# An antibody Fv against a universal stress protein

The target is a universal stress protein from Actinomycetota: MGYRNVIVGTDGSETAELAVRHAAHLALAFGARLTIVTAFAPQPAAPTDIAEVPEDLKWRITDSAAADERAESAQRIAKELGVKDVRRRTSSGDPAAAIIDVAEDTGGDLIVVGSKGMASPSRFVLGSVPNKVSHHTPCDVMIVHTAS

The starting antibody Fv is: VH: DVQLQESGPSLVKPSQTLSLTCSVTGDFSRIGKWSWIRKFPGNRLEYMGYVASSDDTSYNPSLKSRISITRDTSKNQYYLDLNSVTTEDTATYYCANNLRGYWGQGTLVTVSA VL: DIVLTQSPATLSVTPGNSVSLSCRASQSVHENLHWYQQKSHESPRLLIKYADERLSGIPSRFSGSGSGTDFTLSINSVETEDFGMYFCQQSLYQPQTFGGGTKLEIK

Predicted complex (target, then binder):
């Protein structure tokens, strides 16, 4: 029977885009819906330090409008790849919570997350999002290696 | 197919705890937000809160000191406890997975001396 | 809390005519706006989720549109079975909130 609603998160980064493209190919293969999730902060922190914000903390400086724009950009990419049913959702909180909330609200049956965060010598250390999702998910999870 | 059914008392005295059970049948019990929603006289709906499949809860701040929502996955049930009720808590109580479109039939609970 | 203001409070219509029901949010909820129908002595029935996604089994004469703060439920060629209460609900911000409802009644 296969999957019917594939969930993927994005923060607008290039590594998140790789996960979106992979999820889009899965959605195409199963004839599934692709639901794209972006997290935001209800009270975003001021971005006074514009240097490097860690990937797992980007949501803290993201308002709901910026999150929706990122989800819309990812939606266009998936549609260009040929996915016919692409939805976008924004949800408050950290990215793992947002992904899980959307999966619960929409009946997602596969969550796709990237593995990016392997800057250490250990090649098998998961970033915070795939680690949190795999521990709390109500459905199947696929972790995609997002090396560039 | 999924069905939800509320059970519990129809009459509760002021200052007591209102306790309701929602029984869920069907094959989706692992995914979703399992909610309690009430309808007051005059057709006003209030979202009371939920318990999620992850056991995370979210409660309406207007109720947060009085409300508890819990679940028992072995029985496919989840529960509402509302402490220290007053006559203003008289309402029809629904259990629901409202964004999946599943609602119980509702149970009228009257709070009266 | 996000306030959802529904208008009109009551809408009288002759069967066969089309109507539009309005829901305005006090701040943007993007597409996280859902529509329910509730007839007397029945539970609410989800018609439209995420602004425009009609649920399976809901007649095609029901449609939703809008985003941000302004949302519309349209009913083309109202049938006698459509009379009742209609509520909007937002799910983006906690606590989730409902509008005050629009009563659709026969003219």

The site has two parts. The light chain lies over a strand running from R87 to S92, and reaches nearby R33, F40, S64 and D68. The heavy chain faces an acidic helix carrying D101, E104 and D105, with H136 beside it.

Antibody residues are marked heavy-chain or light-chain, and unmarked residues belong to the target. Numbering is sequential along each chain and follows no antibody scheme. All structures and binding effects here come from computation, not experiment.

## The light chain around R89 and S64

The first variant changes Y to N at light-chain position 50, and it is predicted to bind far worse. The tyrosine rests against R89 and T106, spanning the strand and the end of the helix. Asparagine hydrogen-bonds to R89 but lets go of T106, and a new bond from light-chain K49 to the D105 backbone does not compensate. The ring's breadth seems to matter more than added polar contacts.

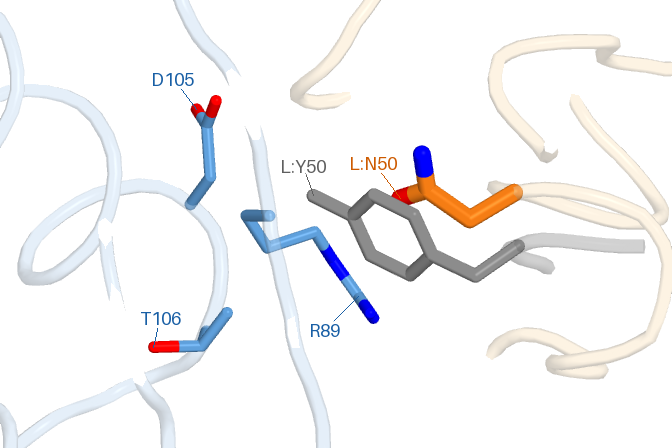
Y to N at light-chain position 50 beside R89, D105 and T106, with the old side chain gray, the new one orange and target residues blue. Dashes in these pictures mark polar contacts in a single prediction; some don't hold up in repeat predictions, and the text doesn't count them.

With Y to P at the same position, the modelled interaction gets weaker than in the starting design. Proline still touches R89, but T106 is again uncovered, and light-chain E53 loses its salt bridge to R89. Both replacements suggest that this position needs enough reach to meet T106.

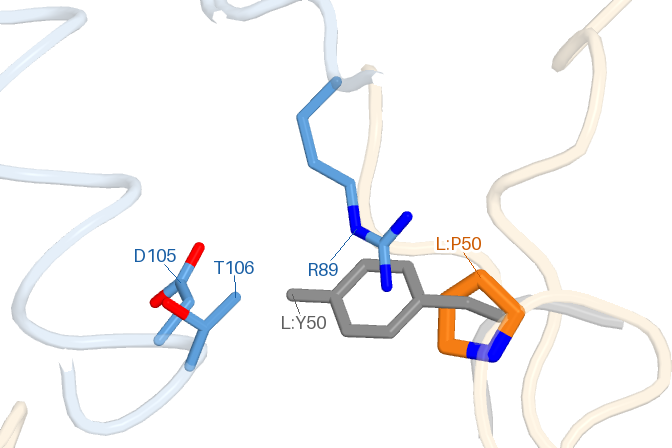
Y to P at light-chain position 50, with R89, D105 and T106.

Changing H to K at light-chain position 30 leaves the ranking about the same. Histidine hydrogen-bonds to the side chain and backbone of S64 and leans on D68. Lysine gives up the backbone bond, pairs with D68 and lies along F40 and T90. Light-chain E31 loses its salt bridge to R88, so gains and losses may cancel. Histidine stays.

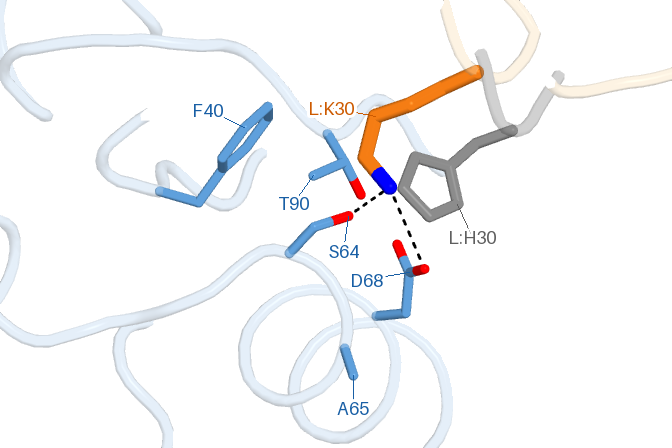
H to K at light-chain position 30, among F40, S64, D68 and T90.

## The margins of CDR-H2 and CDR-L3

A variant with S to N at heavy-chain position 53 ranks higher and becomes the incumbent, the design on which later changes are made. Serine only grazes E104 and P138, and asparagine has no lasting target contact, so the benefit is probably indirect. Nearby, heavy-chain R30 bonds to the G108 backbone and the heavy-chain G32 backbone bonds to E104. Heavy-chain K33 shifts its packing from D105 to D101, while heavy-chain I31 leaves E104 and P138.

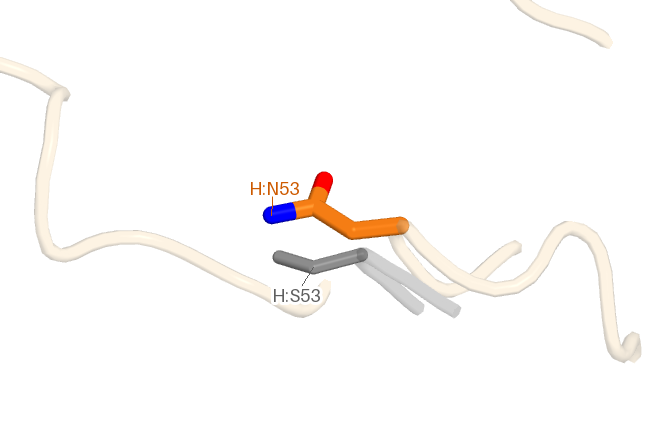
S to N at heavy-chain position 53, with the old binder laid onto the new pose and no target residue close enough to draw.

Next, D to W at heavy-chain position 56 makes no appreciable difference to predicted binding. Neither side chain settles against the target, and neighbouring contacts with D101, E104 and H136 slip. The incumbent keeps its aspartate.

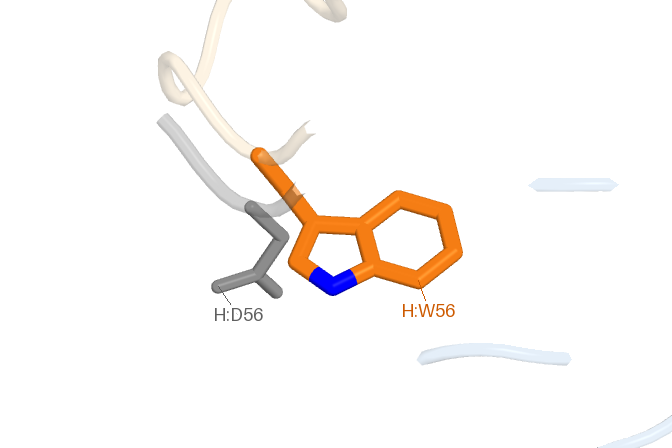
D to W at heavy-chain position 56, with no target residue near enough to show.

On changing Q to K at light-chain position 94, the modelled interaction gets stronger, and the lysine is carried forward. Glutamine makes no persistent contact and lysine merely brushes S92, so the contacts do not explain the gain. A positive charge may suit the acidic helix nearby.

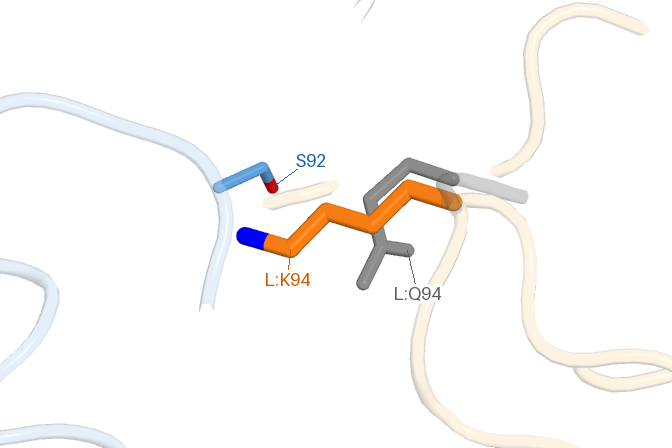
Q to K at light-chain position 94, next to S92.

## Across the helix and the strand

One variant combines G to Y at heavy-chain position 32, K to H at light-chain position 49 and D to E at light-chain position 52. It ranks about level with the incumbent and is set aside. Where glycine hardly meets E104, tyrosine covers I100, E104 and H136. The light chain, however, loses the lysine's bond to the D105 backbone and the aspartate's salt bridge to R87. One chain's gains may offset the other's losses.

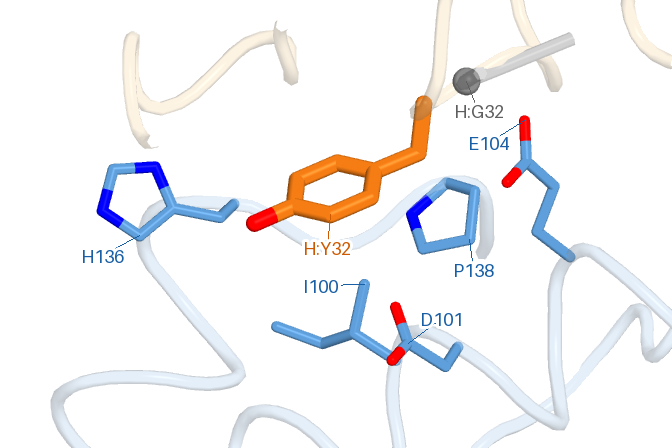
G to Y at heavy-chain position 32, with I100, E104 and H136.

Together, G to N at heavy-chain position 32, Y to M at light-chain position 50 and L to S at light-chain position 92 are predicted to bind worse. The asparagine's backbone bonds to E104, and methionine preserves contact with R89 and T106. Serine trades leucine's packing against F40 and T90 for backbone hydrogen bonds with S92. Losing the aromatic ring or the leucine's bulk could be costly, but the effects cannot be separated.

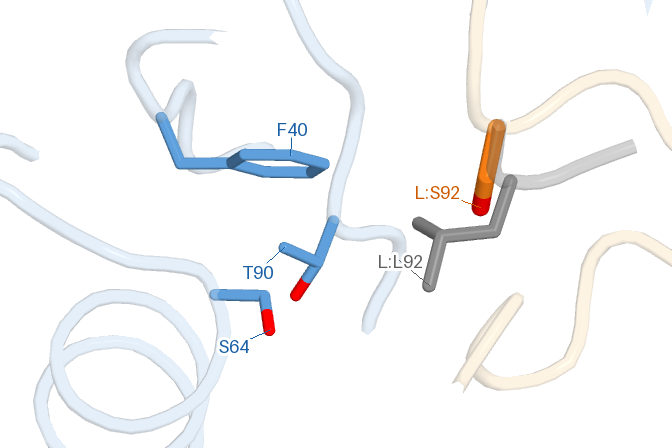
L to S at light-chain position 92, near F40, S64 and T90.

Another variant carries R to Y at heavy-chain position 30, L to Y at heavy-chain position 99 and Y to W at light-chain position 93, and it ranks lower. The arginine's faint contacts around G108 and P138 vanish, while heavy-chain position 99 stays against D105. Tryptophan spreads over F40, P42 and S64 but lacks the old tyrosine's hydrogen bond to S64. Extra aromatic surface brings no net benefit in this combination.

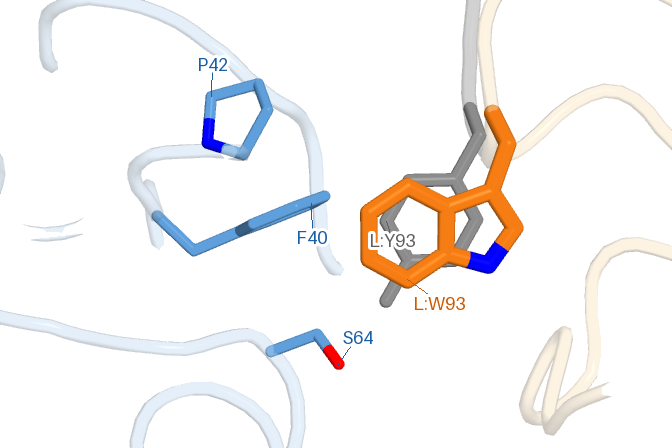
Y to W at light-chain position 93, with F40, P42 and S64.

## Light-chain loops along the strand

Taken alone, L to N at light-chain position 92 leaves the modelled interaction essentially unchanged. Leucine sits on F40 and T90, whereas asparagine keeps F40 and hydrogen-bonds to S64 and T90. Light-chain K94 gains a salt bridge to D101, but light-chain Y93 loses its bond to S64 and light-chain E31 its pairing with R88. It looks like an even exchange, and the incumbent stands.

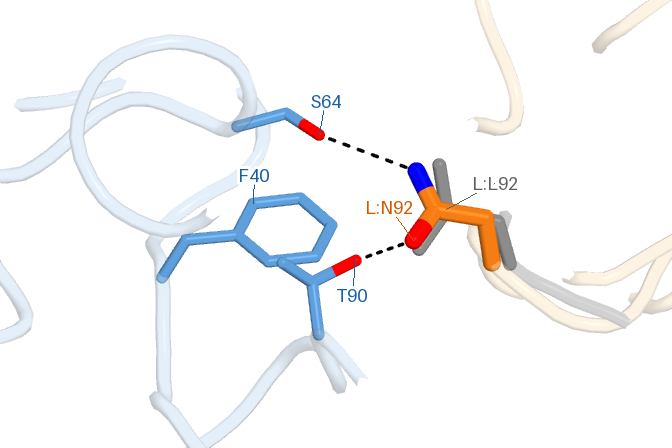
L to N at light-chain position 92, beside F40, S64 and T90.

Predicted binding gets worse with K to S at light-chain position 94. The glancing contact with S92 disappears, as does heavy-chain packing on D101 and H136. Lysine has now outranked both glutamine and serine, which suggests that its charge is useful.

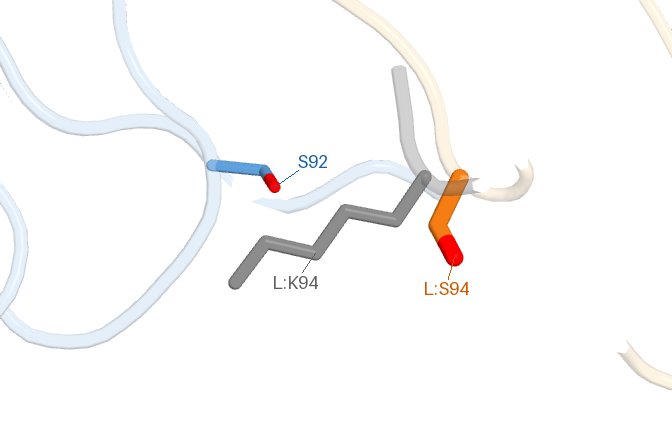
K to S at light-chain position 94, shown with S92.

With R to V at heavy-chain position 30, N to Y at light-chain position 32 and E to T at light-chain position 53, the modelled interaction weakens. Valine loses the arginine's slight contacts. Tyrosine lies against R89 and T90 and bonds to the T90 backbone, where asparagine only skims T90. Threonine abandons the glutamate's salt bridges to R33, R87 and R89. Leaving that basic cluster without its glutamate is a plausible cause, though no variant isolates it.

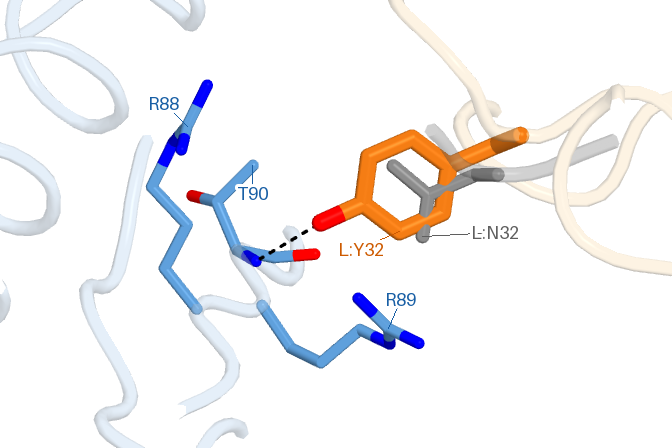
N to Y at light-chain position 32, alongside R88, R89 and T90.

## The helix face at D101 and the strand at T90

The next variant brings together A to R at heavy-chain position 52, D to W at heavy-chain position 56 and L to N at light-chain position 92. It is predicted to bind better, and all three changes enter the incumbent.

Neither heavy-chain position had a stable contact before. Now arginine lies against I100 and forms a salt bridge with D101, while tryptophan covers A96, A97, I100 and H136. Heavy-chain Y50 and heavy-chain S54 gain hydrogen bonds to D101 and H136, respectively. The light-chain asparagine again bonds to S64 and T90, and also pairs backbone to backbone with S92.

The tryptophan and asparagine were each neutral alone, so the arginine may anchor CDR-H2 where the ring can reach the helix. It is never tested alone, however, and the credit belongs to the combination.

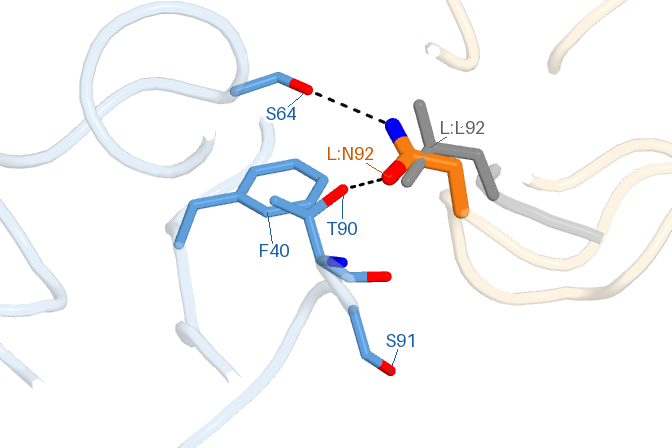
L to N at light-chain position 92, with F40, S64, T90 and S91.

Changing W to F at heavy-chain position 56 gives much the same ranking. The smaller ring retains H136 but no longer covers A96, A97 or I100, so that extra coverage appears dispensable. Tryptophan remains in the incumbent.

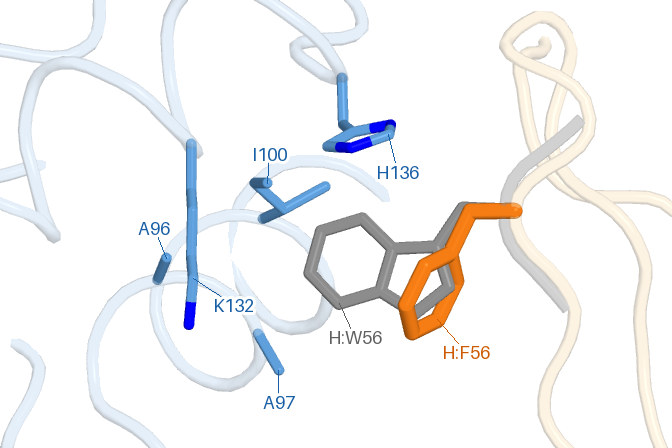
W to F at heavy-chain position 56, near A96, A97, I100 and H136.

After Y to I at heavy-chain position 50, predicted binding holds roughly steady. Isoleucine scarcely reaches D101 and cannot supply the tyrosine's hydrogen bond. The loop may compensate, since heavy-chain N53 now engages H136 and heavy-chain S54 moves from H136 to the H135 backbone. The tyrosine is kept.

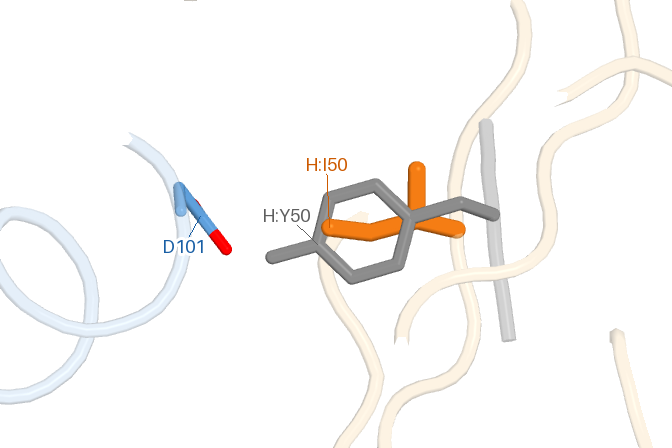
Y to I at heavy-chain position 50, beside D101.

A variant with R to E at heavy-chain position 52, R to M at heavy-chain position 100 and N to D at light-chain position 32 ranks far lower. Glutamate puts a negative charge beside D101, where there was a salt bridge. Methionine loses the other arginine's salt bridge and hydrogen bond to E104, along with its packing on D105. Aspartate drops the asparagine's bond to T90. Every change makes the antibody more negative, and a charge mismatch with the acidic helix is a likely explanation, although individual shares are unknown.

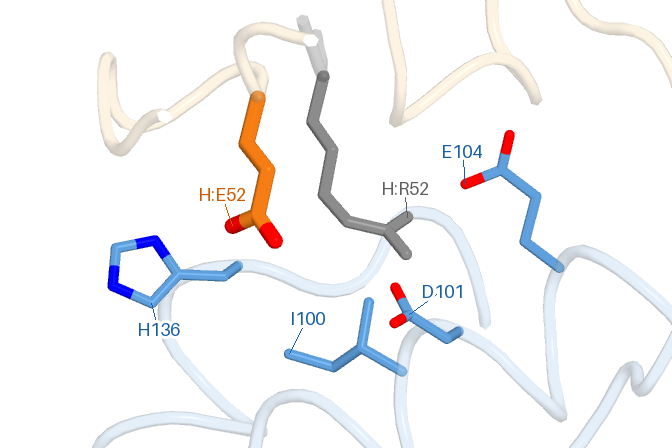
R to E at heavy-chain position 52, with I100, D101, E104 and H136.

## The whole interface

The best design overall is: VH: DVQLQESGPSLVKPSQTLSLTCSVTGDFSRIGKWSWIRKFPGNRLEYMGYVRNSDWTSYNPSLKSRISITRDTSKNQYYLDLNSVTTEDTATYYCANNLRGYWGQGTLVTVSA VL: DIVLTQSPATLSVTPGNSVSLSCRASQSVHENLHWYQQKSHESPRLLIKYADERLSGIPSRFSGSGSGTDFTLSINSVETEDFGMYFCQQSNYKPQTFGGGTKLEIK

Its heavy chain carries A to R at position 52, S to N at position 53 and D to W at position 56. Its light chain carries L to N at position 92 and Q to K at position 94. It is predicted to bind far better than the start, and its interface is modelled with confidence.

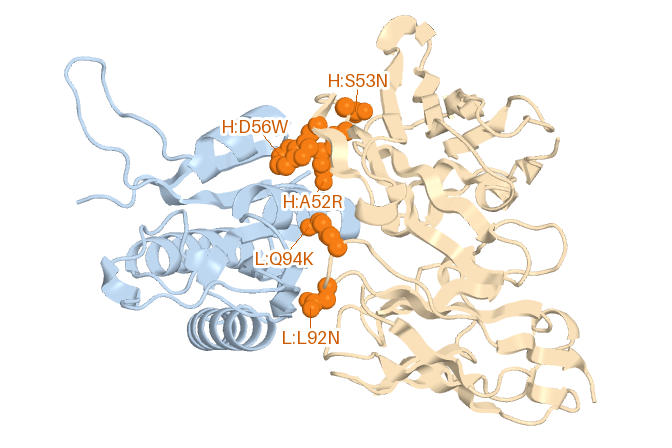
The final complex, with the target pale blue, the binder pale orange and side chains that differ from the start as orange spheres.

The predictions favor a binder that matches the charge of each part of the site. The acidic helix takes positive side chains: heavy-chain R52 and light-chain K94 at D101, heavy-chain R100 at E104, and heavy-chain K33 between D101 and D105. The cluster of R33, R87 and R89 takes an acid, light-chain E53.

Between these regions, the clearest preference is for a broad side chain, light-chain Y50, across R89 and T106. Light-chain Y93 and either leucine or asparagine at light-chain position 92 cover F40. Asparagine is favored at heavy-chain position 53, apparently for its effect on neighbouring residues. There is latitude for histidine or lysine at light-chain position 30, tyrosine or isoleucine at heavy-chain position 50, and tryptophan or phenylalanine at heavy-chain position 56.

The models argue against shrinking light-chain Y50 or removing the charge of light-chain K94. On the less direct evidence of combined changes, they also disfavor giving up light-chain E53 or replacing the helix-facing arginines with neutral or acidic residues.